Interviewer: The target is putative odorant binding protein 4 from Pyraloidea: MRYLVQAQTGDEVKQKYLKIIMECLKENPVAPAEIEQMKSGKIPESEQPKCLLACAYRKSGMMDSAGKLSIDGVKQVSQRYFANNPEKLKKSEEFIEACKSVNDEAVSDGDKGCERAALIFKCTVEKAPGFDLI

The starting binder is a nanobody, numbered sequentially along its chain: QVQLVESGGGLVQPGGSLRLSCAASGIILRKYDAGWYRQAPGKQRELVARSYSDGSTNYADSVKGRFTISRDNDKSTVYLQMNSLKPEDTAVYYCNIAKFHYLAPFELQSWGQGTQVTVSS

In silico complex, binder last:
């Protein structure tokens, strides 16, 4: 090989998101018990965990200013994360198609994005394993 | 859906051995960090051993040299070989797997129901 493909490792992506989550926690404090719920794949009913997710999605480029899932933003993250795995990249595109309807769901917080962030998280937890992405 | 089922616990004399198994279904085990945790009555759950997806391992100081974590990716199973067991190893042992996805930006974890290990004193 004449060059190495610039792909993010799982650890590099995880460390990036840990930093983003810590920054977002300053604006969106979440109790430790609620963090543990989210680690189990569940969304607490209070608003702060949902807004924590929205903050994280915005800082990573995966939510737009209207509070919607940025399809192009997610595709860019997928391409970096799965650069060395074309089959996973294709599965990721199918997964994005399966979850893009979160943008069509009615929400009550306008473009704040907190409610839609919860829908994005829920869809990911429910569907990503079926595409072999978790 | 992910399911983790532990087995291999039981009653054993001090100095004895047990091998715990964790059958993982609904995932490709090779891509996950996997671990064993334990919880004794009245105590917090603690890490015993962890097998990272990159092949590295980590052990609690109290079990180093006595316990060995391993995995068989073809059988989708995580093991804990427990040698030189002591009464203080008495606990419920839980299997855990963890994985990250950028649209679920927490390390998602799944837990088994646990298997009891009792070392009679």
């Amino acid at each position: 090989m004449r060059y190495l493909v610039q792909a993010q490792t799982g650890d590099e992506v995880k460390q990036k998101y840990l930093k983003i989550i810590m920054e977002c926690l300053k604006e969106n404090p979440v109790a430790p018990a609620e963090i543990e719920q989210m680690k189990s794949g569940k969304i607490p009913e209070s608003e702060q965990p949902k807004c924590l997710l929205a903050c994280a999605y915005r800082k990573s480029g995966m939510m737009d200013s209207a509070g919607k899932l940025s399809i192009d933003g997610v595709k860019q993250v997928s391409q970096r994360y799965f650069a060395n795995n074309p089959e996973k990249l294709k599965k990721s595109e199918e997964f994005i198609e399966a979850c893009k309807s979160v943008n069509d769901e009615a929400v009550s917080d306008g473009d704040k994005g907190c409610e839609r962030a919860a829908l994005i998280f829920k869809c990911t937890v429910e569907k990503a394993p079926g595409f072999d992405l978790i | 859906q992910v399911q983790l089922v532990e087995s291999g616990g039981g009653l054993v004399q001090p100095g004895g051995s047990l091998r715990l198994s964790c059958a993982a279904s609904g995932i490709i085990l090779r891509k996950y960090d996997a671990g064993w945790y334990r919880q004794a009555p009245g105590k917090q759950r603690e890490l015993v051993a962890r097998s990272y997806s990159d092949g590295s391992t980590n052990y609690a100081d109290s079990v180093k040299g006595r316990f060995t974590i391993s995995r068989d990716n073809d059988k989708s199973t995580v093991y804990l070989q427990m040698n030189s067991l002591k009464p203080e190893d008495t606990a419920v042992y839980y299997c855990n797997i963890a994985k990250f996805h950028y649209l679920a930006p927490f390390e998602l974890q799944s837990w088994g129901q646990g298997t009891q290990v009792t070392v009679s004193s």

Where do they meet?

Designer: Every structure and outcome here is a computed prediction, with no assay behind it. The binder's CDR3 loop lies in a largely hydrophobic, helical site lined by target residues such as Y17, Y57, F95 and F121, with K14 and K39 supplying positive charge. Each round is compared with the reference, the best design so far.

Interviewer: What is the expected outcome of the binder mutation H101F?

Designer: Likely improved binding. Phenylalanine keeps histidine's contacts with target F95, T124, L133 and I134 and adds F82. A nonpolar ring probably suits these greasy neighbours better. This becomes the reference.

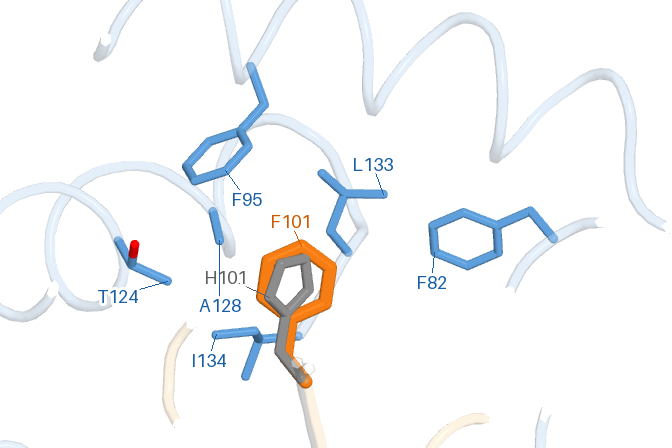
H101F near target F82, F95 and L133, with the old side chain gray, the new one orange and target residues blue. Only one of the repeated predictions is pictured each time, with dashes for its possible hydrogen bonds; a bond that most other predictions lack is treated as absent in the text.

Interviewer: How does Y102S change binding?

Designer: It leaves predicted binding about as is. Tyrosine packs against target M62, V77, Y81 and F82 and hydrogen-bonds to S78. Serine instead touches Y17 and bonds to the I134 backbone. New backbone hydrogen bonds from binder L103 and A104 may compensate. The reference keeps tyrosine.

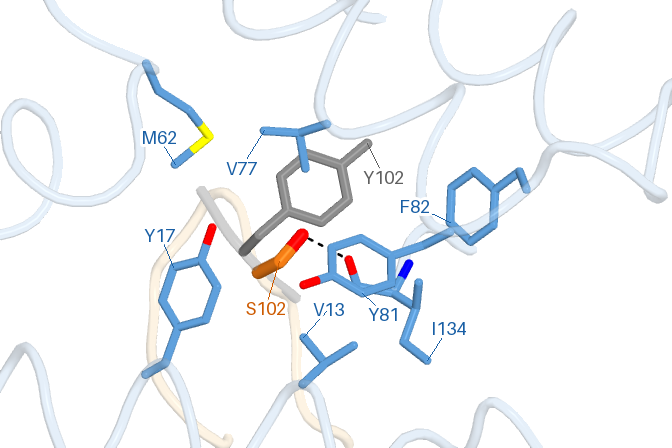
Y102S near target Y17, Y81 and I134.

Interviewer: Would K31G, F100N and L108S together be a gain or a loss?

Designer: A large predicted loss, with no reliable placement of the binder. In the reference, K31 in CDR1 pairs with target D132, F100 rests on K14, Y17 and Y81, and L108 touches K39 and I134. Removing that charge and hydrophobic surface plausibly hurts, though I cannot apportion the damage.

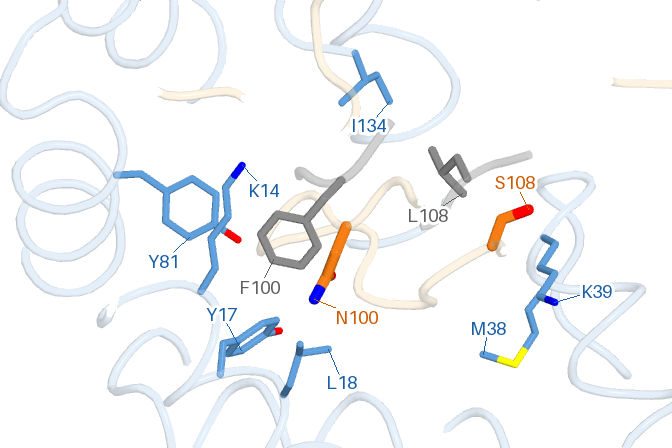
F100N and L108S near target Y17, K39 and Y81.

Interviewer: Would K99R bind better or worse than the reference?

Designer: Neither; about the same is predicted. Both long, positive side chains lie against target I134, although arginine also approaches the like-charged K88. Lysine stays.

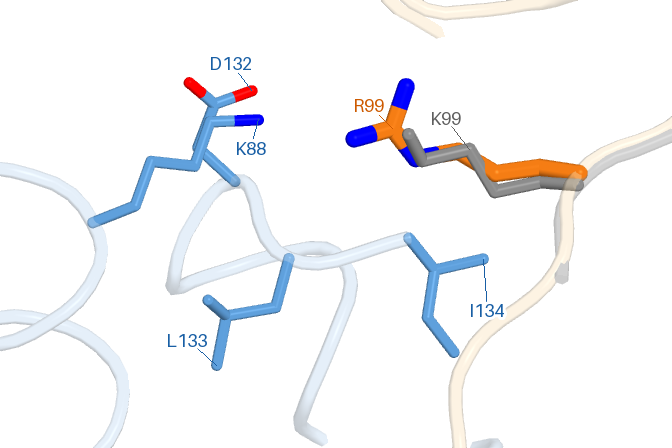
K99R near target K88 and I134.

Interviewer: Is binding preserved, improved or reduced by L103Y, F106L and L108P?

Designer: Sharply reduced in the prediction, and no convincing arrangement emerges. Binder L103 normally sits among target Y57, M62, V74, F95 and T124, while F106 covers I21, I35, M38 and K39. Enlarging one, shrinking the other and constraining the backbone with proline could each disturb the loop.

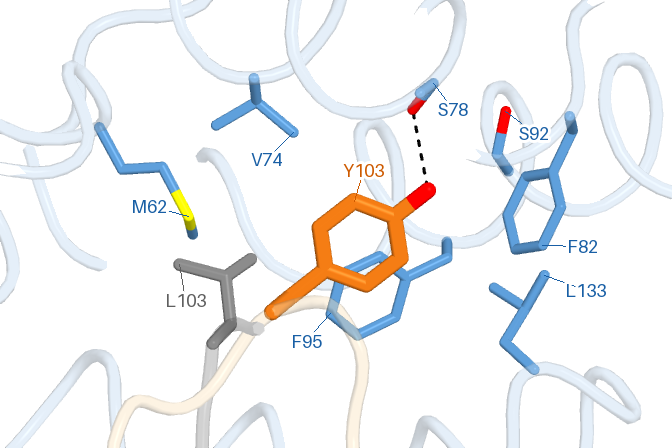
L103Y near target M62, V74 and F95.

Interviewer: What do F101G and A104L do to the strength of the complex?

Designer: They are predicted to weaken it. Leucine extends from target F121 to T124 and V125, but glycine gives up F82, F95 and T124 and only grazes L133 and I134. The missing ring is the likelier cause, though neither mutation appears alone.

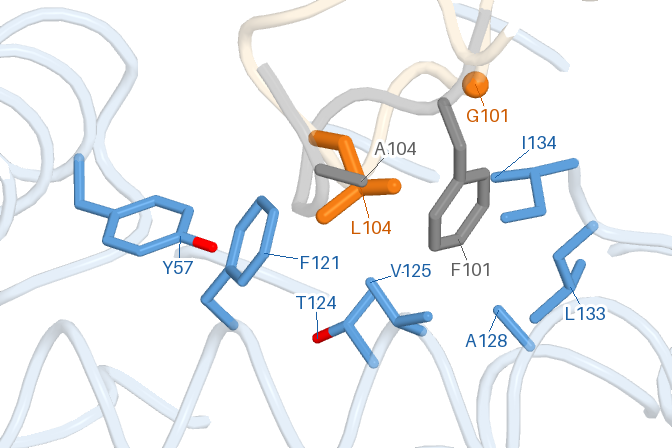
F101G and A104L near target F121, T124 and L133.

Interviewer: What is expected from Y102F with F106Y?

Designer: Likely impaired binding. Position 102 loses its hydrogen bonds to target S78 and Y17 and its contact with F82, while tyrosine at 106 additionally reaches L52. Since serine was tolerated at 102, I suspect the new hydroxyl at 106, among mostly nonpolar neighbours, but the pair cannot be separated.

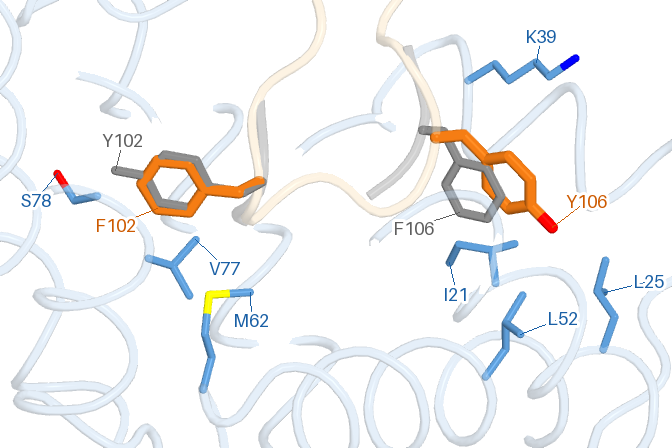
Y102F and F106Y near target I21, L52 and S78.

Interviewer: How do Y102F, L103R and F106L affect binding?

Designer: They severely erode predicted binding, leaving the binder's position uncertain. Arginine would bring a charge into leucine's hydrophobic niche by target M62, V74 and F95. That looks costly, although the other mutations may contribute.

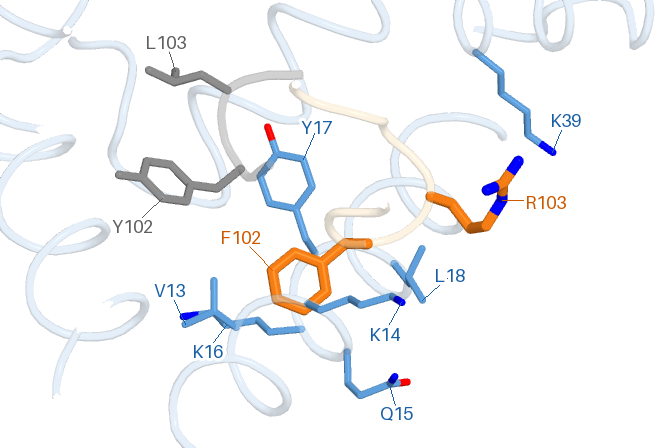
Y102F and L103R laid onto the earlier design's pose, near target K14, Y17 and K39.

Interviewer: Are Y52Q, F106Y and L108V a gain or a loss?

Designer: A large loss, as modelled. Position 52, in CDR2, hardly engages the target either way. Tyrosine at 106 trades target K39 for L52, and the shorter valine loses I134 and merely brushes K39 and S40. Binder K31 also loses its salt bridge to D132. The damage may be cumulative.

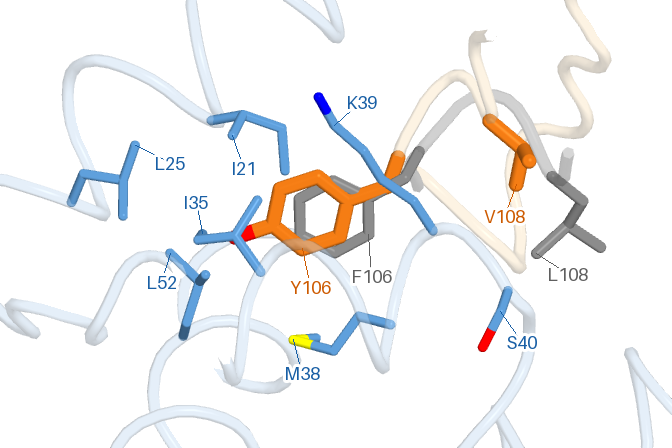
F106Y and L108V near target M38, K39 and L52.

Interviewer: Would Y102I with P105M bind better or worse?

Designer: About the same, by prediction, though the binder shifts. Isoleucine lies against target V13, Y17, Y81 and I134. Methionine keeps proline's contact with Y17 but exchanges I21, L53 and F121 for I20, A56, Y57 and S60. One set of contacts seems to substitute for another, and the reference stands.

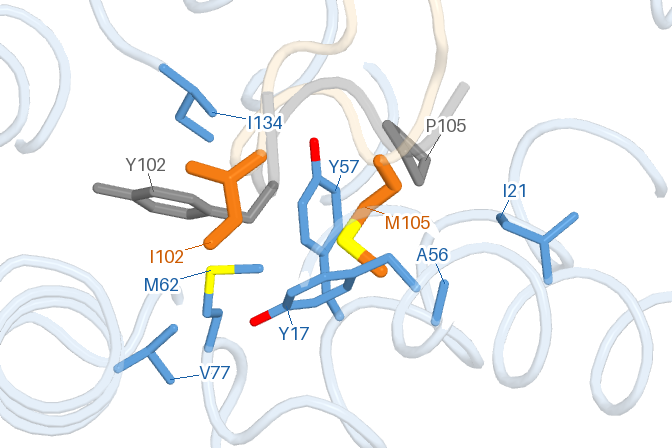
Y102I and P105M near target Y17, A56 and Y57.

Interviewer: Do G26V, Y52L and P105V preserve, improve or reduce binding?

Designer: They improve predicted binding. V26 in CDR1 only skims target P129, and L52 in CDR2 has no lasting contact. V105 keeps Y17 and moves toward A56 and Y57, while binder F100 gains V13 and I134 but loses Y81. Valine's compact hydrophobic shape at 105 is a plausible explanation, though not isolated. All three enter the reference.

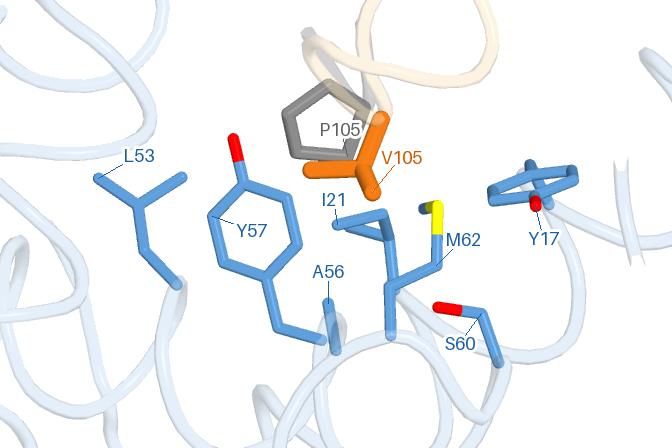
P105V near target Y17, A56 and Y57.

Interviewer: What do L103Y and E107D do to the complex?

Designer: They weaken it in the model. Tyrosine adds contacts with target M62, V74 and V77 and a hydrogen bond to S78, but loses the backbone bond to T124. The shorter aspartate drops glutamate's salt bridge to K14. Either that lost pairing or crowding by the ring could outweigh the additions.

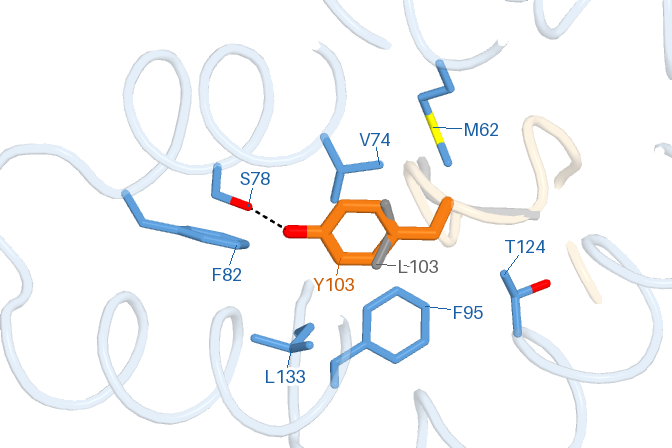
L103Y near target M62, V74 and S78.

Interviewer: What is the expected outcome of L108F?

Designer: Likely impaired relative to the reference. Leucine here touches target V125; phenylalanine adds K39, G41 and F121, while binder F100 loses I134. The contacts don't clearly explain the decline, though the bulkier ring may nudge the loop.

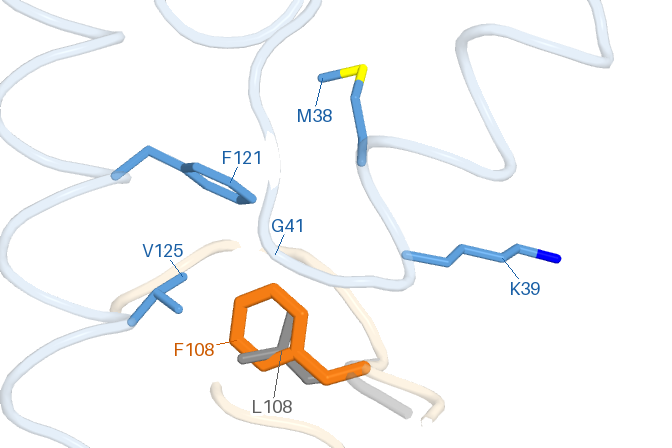
L108F near target K39, F121 and V125.

Interviewer: How do A104V and Q109E change binding?

Designer: They boost predicted binding. Valine offers more nonpolar surface while staying against target F121. Glutamate keeps glutamine's backbone hydrogen bond to K39 and adds packing and a salt bridge there, despite the nearby negative E36. Either mutation could be helping, and both join the reference.

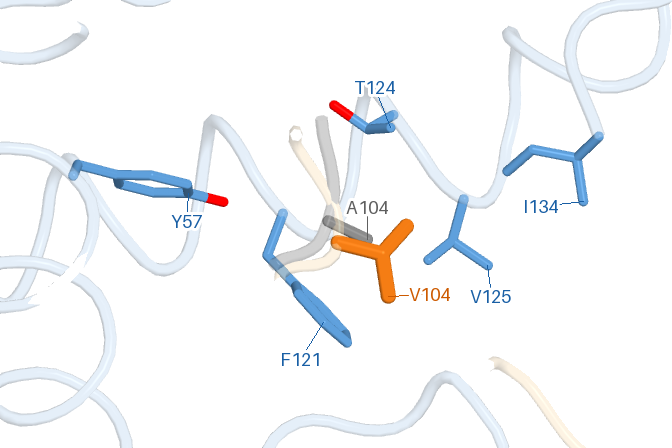
A104V near target F121, T124 and V125.

Interviewer: Would Y32D with E109D be a gain or a loss?

Designer: A predicted loss. Position 32, in CDR1, gives up a faint contact with target I134. Aspartate at 109 retains the salt bridge to K39 but no longer packs against it, and binder L103 and V105 lose some packing too. The right charge alone is apparently insufficient, though Y32D may share responsibility.

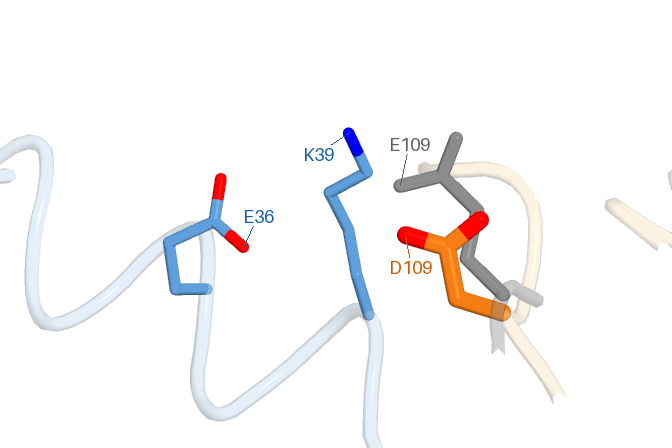
E109D near target E36 and K39.

Interviewer: Would L103I with F106A bind better or worse?

Designer: Far worse, by prediction, with no dependable binding geometry. Isoleucine branches closer to the backbone and may fit poorly by target Y57 and F95. Alanine removes the ring covering I21, I35 and M38. Either could unseat the loop.

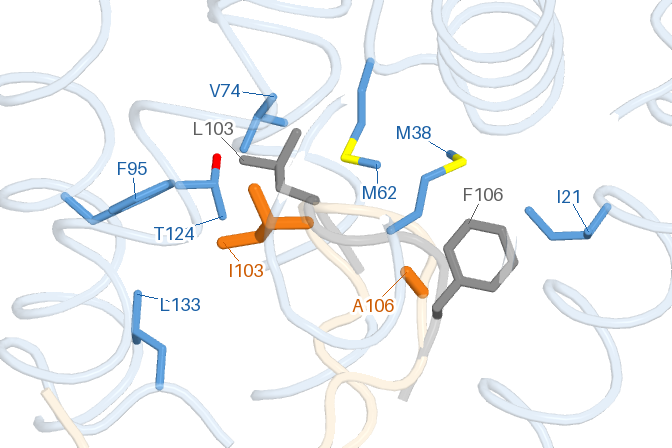
L103I and F106A near target I21, M38 and F95.

Interviewer: Is binding preserved, improved or reduced by F100M and F101P?

Designer: Reduced, in the prediction. Methionine keeps target K14 and Y17 but loses V13 and Y81. Proline retains only I134, and binder L103 loses its backbone hydrogen bond to Y57. This suggests both lost aromatic packing and a distorted backbone.

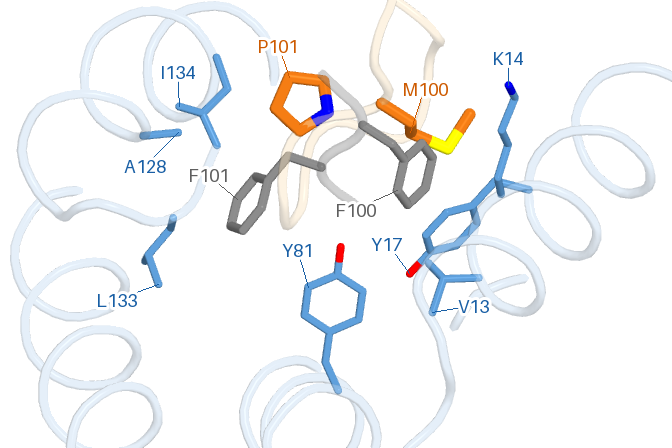
F101P and F100M near target Y17, Y81 and I134.

Interviewer: What do F100M, F101D and E109K do to the strength of the complex?

Designer: They are expected to weaken it greatly. Methionine again loses target V13 and Y81. Aspartate abandons the hydrophobic patch, just skimming A128 and I134, and lysine replaces the salt bridge to K39 with like charges side by side. Lost packing and repulsion probably add up.

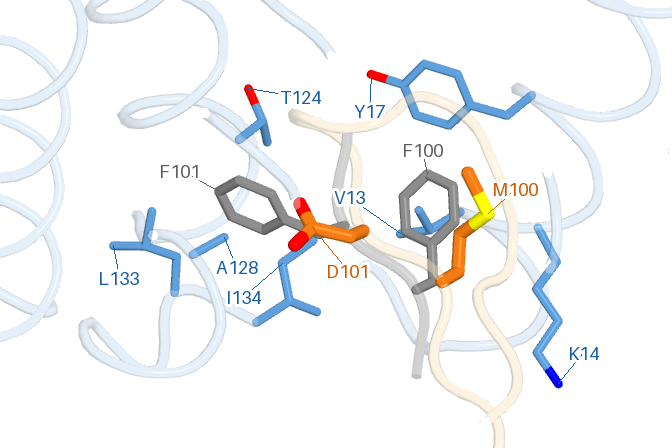
F100M and F101D near target Y17, A128 and I134.

Interviewer: Which design comes out best overall?

Designer: The one carrying G26V, Y52L, H101F, A104V, P105V and Q109E. It is predicted to bind far better than the start, with moderate confidence in its interface.

Its sequence is: QVQLVESGGGLVQPGGSLRLSCAASVIILRKYDAGWYRQAPGKQRELVARSLSDGSTNYADSVKGRFTISRDNDKSTVYLQMNSLKPEDTAVYYCNIAKFFYLVVFELESWGQGTQVTVSS

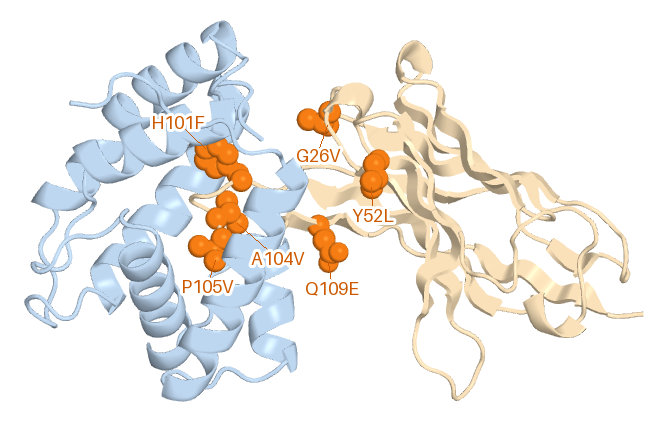
The whole final complex, with the target pale blue, the binder pale orange and side chains that differ from the start as orange spheres.

Interviewer: What does this target want from a binder?

Designer: The predictions favor a hydrophobic CDR3 with acidic residues alongside. The clearest evidence is for phenylalanine at binder 101, against target F82, F95 and L133. They also favor keeping F100 on target Y17 and Y81, L103 among M62, V74 and F95, and F106 over I21, I35 and M38, although those positions only change in combinations.

Valines suit binder 104 and 105, and leucine beats phenylalanine at 108. Glutamates at 107 and 109 pair with target K14 and K39. Position 102 is more forgiving, and 99 accepts lysine or arginine.

The predictions argue against stripping the rings from 100, 101 or 106, adding a hydroxyl at 106, putting bulk at 103 or charge at 101 or 103, and shortening the glutamates or reversing the charge at 109. Extra contacts alone do not ensure better predicted binding.